# Substitution by substitution: a minibinder for a DNA-packaging protein

The target is a DNA-packaging protein.

Target sequence: MAVGDEYLASVRHSVRLSSTVHDGELTDLINAARADLVLGGVLEAKANDETDPLIKKAVTTYVKAEFGLDNEDADRLRASYKEQRNGLSLSDSYIAAEGG

Starting binder: SAKKVAKALLKDYKKAAKAANAEGLDKVVEILKKQSPDVQNAFKAEQKKYLKGLDKAALSDKQVRVMRNASLAIKEIIKENNQ

Predicted complex (target, then binder):
Amino acid sequence: MAVGDEYLASVRHSVRLSSTVHDGELTDLINAARADLVLGGVLEAKANDETDPLIKKAVTTYVKAEFGLDNEDADRLRASYKEQRNGLSLSDSYIAAEGG
Amino acid sequence: SAKKVAKALLKDYKKAAKAANAEGLDKVVEILKKQSPDVQNAFKAEQKKYLKGLDKAALSDKQVRVMRNASLAIKEIIKENNQ
Repeated sequence: MAVGDEYLASVRHSVRLSSTVHDGELTDLINAARADLVLGGVLEAKANDETDPLIKKAVTTYVKAEFGLDNEDADRLRASYKEQRNGLSLSDSYIAAEGG
Repeated sequence: SAKKVAKALLKDYKKAAKAANAEGLDKVVEILKKQSPDVQNAFKAEQKKYLKGLDKAALSDKQVRVMRNASLAIKEIIKENNQ
């Protein structure tokens, strides 16, 4: 899935990078997070919605947990991601289309 | 009153959800379907409060799955009543 430039830059800054050298890995991790949200029951359109602050927080937490080799905070970040993922998976605005 | 009935049914919901008991959640959904719109809306409000306060990182994958399926079924009940 395509990742917007501003979204990618936001994630890049969250992992304390200013260089775009790792943008390929960050893009792959963003898309892995999106796929994991969908596996948990989040609608694909919602998982890909770059304007949704809760989705962005969850994706960013996932990337922070998984980026790099020696992440001392990985267990804490994975637990936080699980909390957010399960919360989204139990929220009807993220698991079913809004009716009209 | 509708809130009293909804809270009693939520007690059954919580018990089934904690046990990852899909049959128990299905029974709650079937009872809710037969209730008035006022009871159904009150139940949804009580469910939302419960989920907000829940430690979601502690839930098993099975608990999340059965609770998600129940949430979808409850949403459909309320949607049909608001036609």

Every structure and outcome here is a computational prediction, not an experimental measurement.

## L to M at position 59

Problem: Binder loop residue L59 grazes the target's K82, N86 and L90. Is M predicted to bind better or worse?

Solution: Neither; it is about the same, so the starting design remains the incumbent, the best so far. M59 gains a backbone hydrogen bond with target K82 and rests against L90, but binder M67 loses its L90 contact. The changes may cancel out.

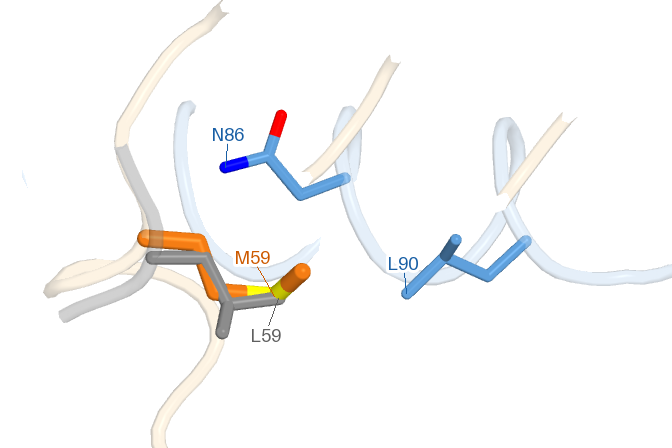
L to M at position 59, with the old side chain gray, the new one orange, and target N86 and L90 blue. These views use one predicted model apiece and draw its polar contacts as dashes; the text goes by what most predictions agree on, which may be fewer bonds.

## L to F at position 59

Problem: Does replacing binder L59, lightly touching target K82, N86 and L90, with aromatic F reduce predicted affinity?

Solution: Yes, it does, and L59 stays. The variant cannot be placed reliably, so contacts offer no explanation, though a rigid ring may fit poorly here.

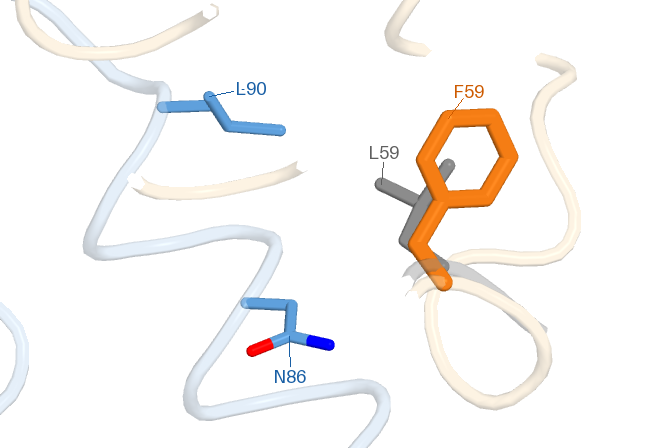
L to F at position 59, beside target N86 and L90.

## L to K at position 54

Problem: Binder loop residue L54 only brushes target E83. Does a positively charged K damage modelled binding?

Solution: It doesn't; predicted binding is stable, and the incumbent stands. K54 also just brushes E83, apparently without pairing their opposite charges.

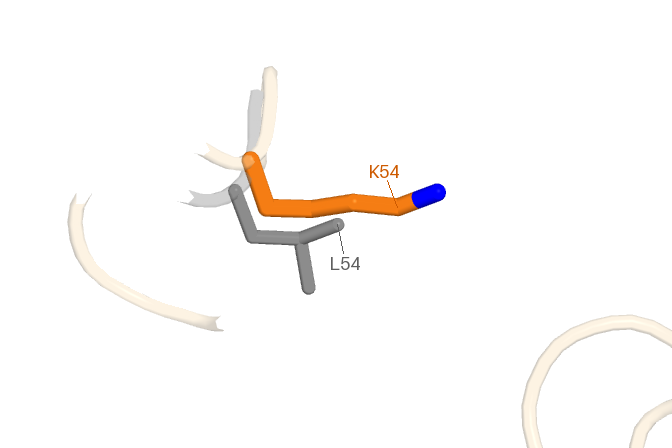
L to K at position 54, with no target residue close enough to draw.

## R to A at position 68

Problem: R68, in binder helix 4, hydrogen bonds to the backbone of target G40 and lies against G41 and I95. Which is predicted to bind more strongly, the A variant or the incumbent?

Solution: The incumbent, so R68 stays. The variant's pose is uncertain, but a methyl side chain cannot donate that hydrogen bond, which may explain the loss.

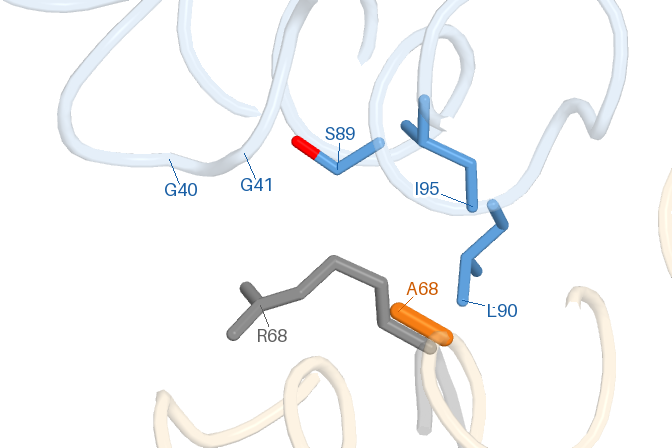
R to A at position 68, among target G40, G41, S89, L90 and I95.

## A to R at position 57

Problem: Binder loop residue A57 makes backbone hydrogen bonds with target K82 and E83 and sits against E83. Should we expect better or worse binding with R?

Solution: Better; predicted binding improves, and R57 is carried forward. It stays against E83 and trades the backbone bonds for a salt bridge to it. Pairing with this acidic side chain probably accounts for the gain.

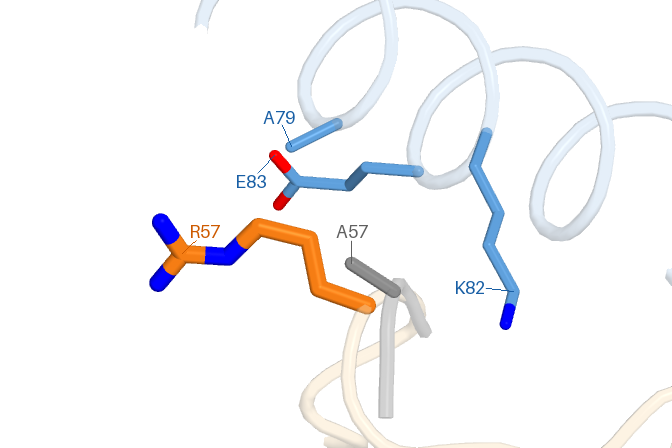
A to R at position 57, with target A79, K82 and E83.

## K to T at position 56

Problem: Binder loop residue K56 lies against target E83, N86 and G87, with a backbone hydrogen bond to N86. Does T reduce predicted affinity?

Solution: Yes, sharply, and K56 stays. No dependable pose emerges. A short, branched side chain may be unable to cover the same stretch of target helix.

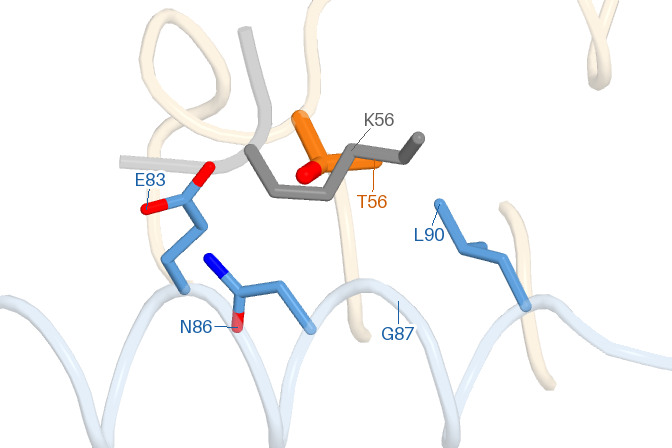
K to T at position 56, facing target E83, N86, G87 and L90.

## V to Y at position 64

Problem: V64, in binder helix 4, nestles against target N86 and L90. Does Y damage modelled binding?

Solution: It does; predicted binding suffers badly, and V64 is kept. The variant's contacts are uncertain, but a space that suits valine plausibly has no room for tyrosine's ring.

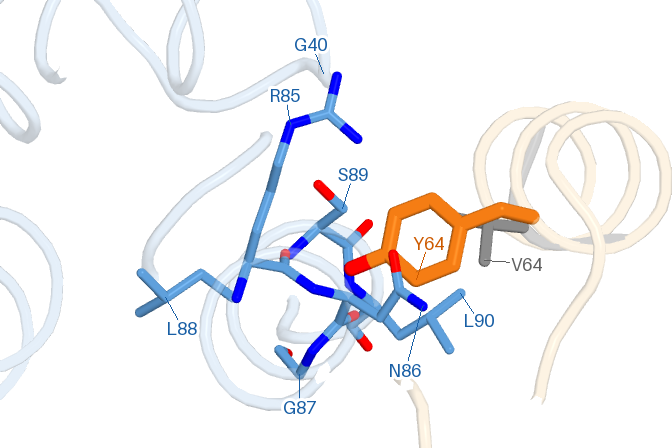
V to Y at position 64, overlaid on the earlier design's pose, near target G40, N86, S89 and L90.

## K to R at position 56

Problem: R preserves the charge of binder K56, which contacts target E83, N86 and G87. Which is expected to bind more strongly, variant or incumbent?

Solution: The incumbent, by a wide margin, so it stays. The variant has no reliable pose. Positive charge alone seems insufficient, and arginine's longer reach and broad tip may fit poorly.

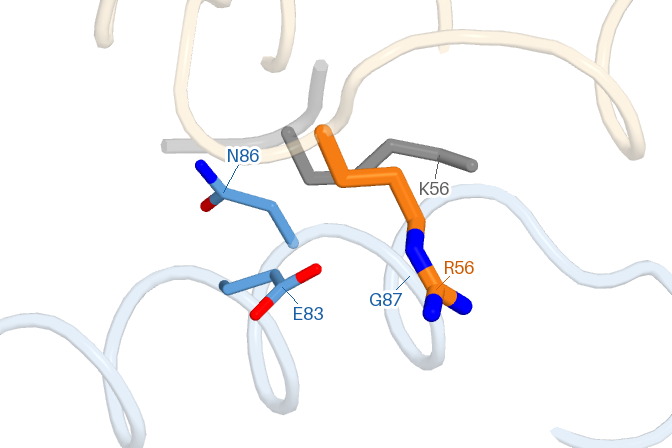
K to R at position 56, beside target E83, N86 and G87.

## K to D at position 56

Problem: D reverses the charge where binder K56 meets target E83, N86 and G87. Is predicted binding better or worse?

Solution: Worse; it drops steeply, and the substitution is discarded. There is no trustworthy structure to inspect, but a short acidic side chain could both lose contact and repel target E83.

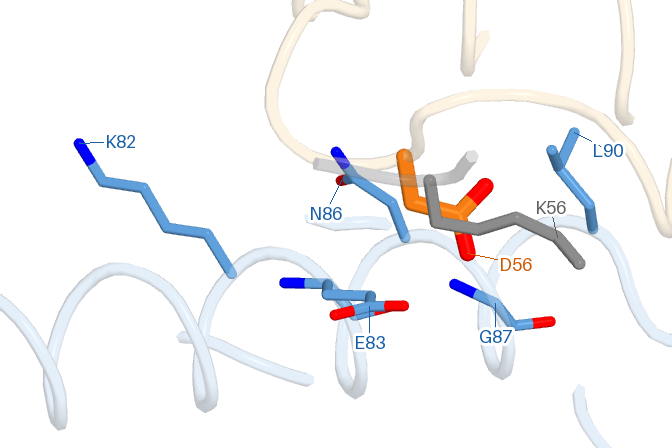
K to D at position 56, with target K82, E83, N86, G87 and L90.

## K to H at position 56

Problem: Does replacing binder K56 with H, against target E83, N86 and G87, reduce predicted affinity?

Solution: No, it raises it, and H56 joins the incumbent. It retains those contacts and the backbone hydrogen bond to N86. Elsewhere, binder K48 now meets target D92, and binder D61 forms a salt bridge with target R85. The unchanged local contacts don't explain the gain; perhaps the compact ring seats the binder more favorably.

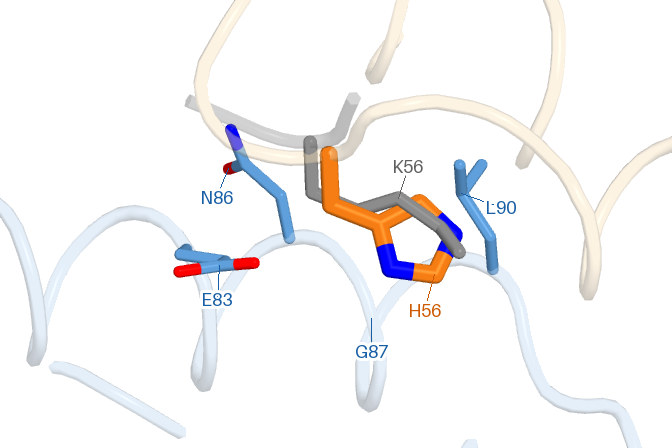
K to H at position 56, facing target E83, N86, G87 and L90.

## H to N at position 56

Problem: Binder H56 covers target E83, N86 and G87. Does the smaller, polar N damage modelled binding?

Solution: It does, severely, so H56 stays. N56 keeps the E83 and N86 contacts and the backbone hydrogen bond, but loses G87. Binder L51 also leaves target L90, and binder D61 loses its bridge to target R85. The amide may be too small to stand in for the ring.

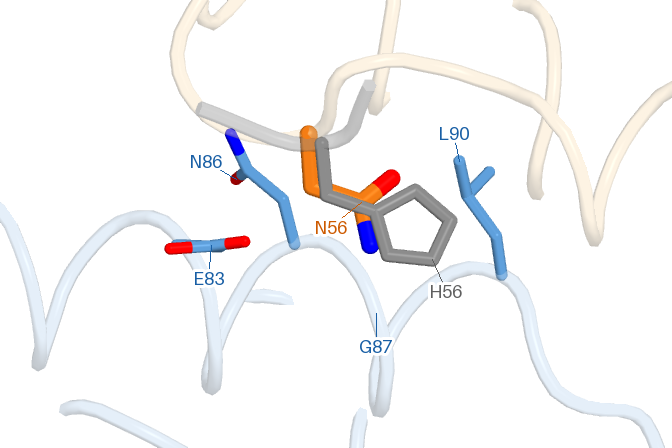
H to N at position 56, beside target E83, N86, G87 and L90.

## K to I at position 75

Problem: K75, in binder helix 4, currently leans on target A96. Which has the stronger predicted binding, the I variant or the incumbent?

Solution: The variant appears stronger and becomes the incumbent. I75 contacts target D92 as well as A96, and binder R57 reaches target A79. Binder K48 and D61 lose their links to target D92 and R85, respectively, so those seem dispensable. A compact hydrophobic side chain probably sits better beside A96.

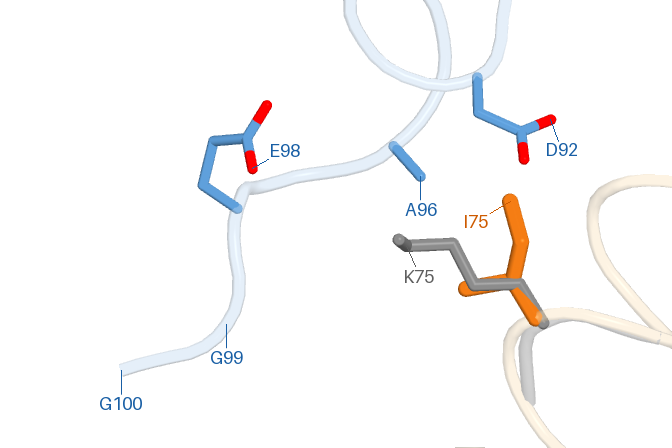
K to I at position 75, with target D92, A96, E98, G99 and G100.

## A to V at position 20

Problem: Binder loop residue A20 has no lasting contact with the target. Is V expected to bind better or worse?

Solution: Neither; the prediction is about the same, and A20 stays. V20 also lacks steady contacts, which likely explains the result. Binder K48 regains target D92 without evident benefit.

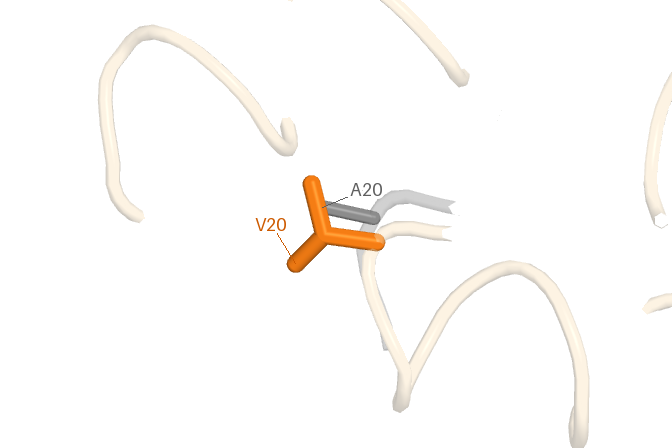
A to V at position 20, with no target residue near enough to show.

## V to I at position 5

Problem: V5, in binder helix 1, makes no consistent target contact. Does I reduce predicted affinity?

Solution: No, it leaves it essentially as is, and the incumbent stands. I5 doesn't engage the target either, so the extra carbon probably matters little.

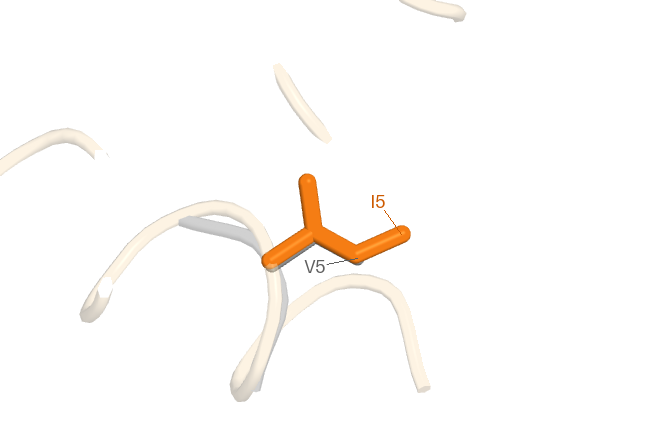
V to I at position 5, with no target residue close enough to appear.

## R to N at position 68

Problem: Binder R68 touches target G40, G41 and I95 and hydrogen bonds to G40's backbone. Does N damage modelled binding?

Solution: It doesn't; predicted binding holds steady, and the incumbent keeps R68. N68 hydrogen bonds to the backbones of target G41 and S89. Binder D61 also bridges to target R85, and binder I75 reaches target I95. Since A fares worse, bonding to the target backbone may matter more here than charge.

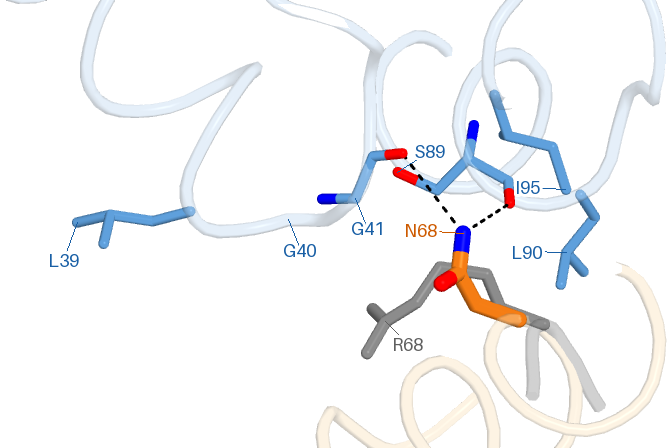
R to N at position 68, among target G40, G41, S89 and I95.

## S to K at position 71

Problem: S71, in binder helix 4, skims target D92 and I95. Which is predicted to bind more strongly, the K variant or the incumbent?

Solution: The incumbent, by far, so S71 stays. K71 forms a salt bridge with target D92 and presses against L90, S91, D92 and I95, yet binder L51 loses target L90. The long side chain may wedge the partners out of their preferred fit.

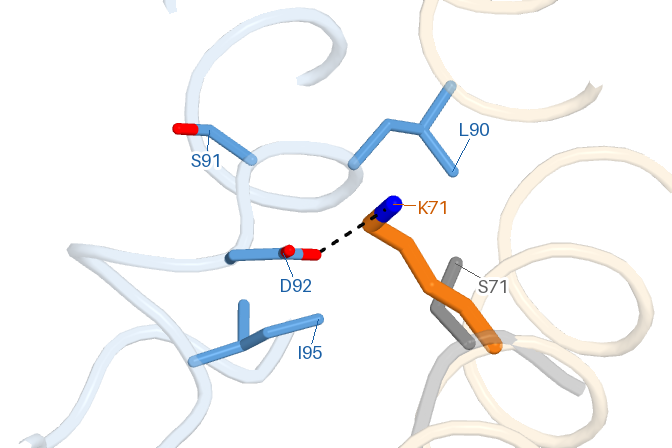
S to K at position 71, with target L90, S91, D92 and I95.

## L to K at position 59

Problem: Binder L59 now makes a backbone hydrogen bond with target K82. Should we expect better or worse binding with K?

Solution: Far worse; predicted binding drops, and L59 stays. The pose is unresolved, but repulsion from target K82 or lost hydrophobic character could be responsible. Together with M and F, this suggests a preference for nonpolar, nonaromatic side chains.

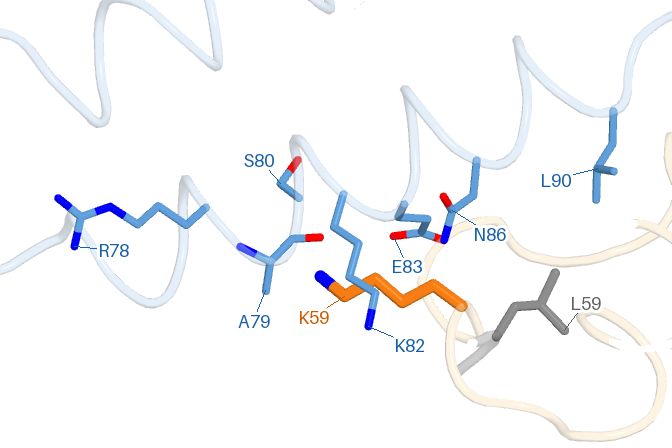
L to K at position 59, overlaid on the earlier design's pose, near target K82, E83, N86 and L90.

## The resulting design

The best design combines A to R at position 57, K to H at position 56 and K to I at position 75. Its predicted binding is far better than the starting design's, and its interface is modelled with confidence.

Final binder: SAKKVAKALLKDYKKAAKAANAEGLDKVVEILKKQSPDVQNAFKAEQKKYLKGLDHRALSDKQVRVMRNASLAIIEIIKENNQ

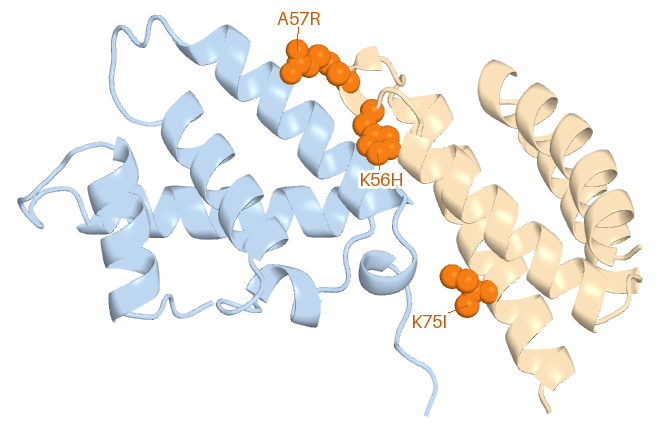
The whole final complex, with the target pale blue, the binder pale orange and the substituted side chains as orange spheres.

## What this target wants

The predictions favor a binder loop fitted closely to the target helix around E83, N86 and G87. Binder position 57 benefits from R, which pairs with target E83. Position 56 is selective: H does best, followed by K, while T, R, D and N are heavily disfavored. Position 59 accepts L or M but disfavors F and K.

The modelled interface also rests on hydrophobic contacts: binder L51, V64 and M67 surround target L90, binder L72 covers target I95 and A96, and I is preferred to K at binder position 75. Binder K44 pairs with target D92, though positions 44, 51, 67 and 72 are untested. Binder position 68 favors a side chain that can hydrogen bond to the target backbone, such as R or N.

The predictions argue against the added bulk of Y at position 64 or K at position 71, even when the latter brings a new salt bridge. The mild substitutions away from the interface, at positions 5 and 20, make little difference.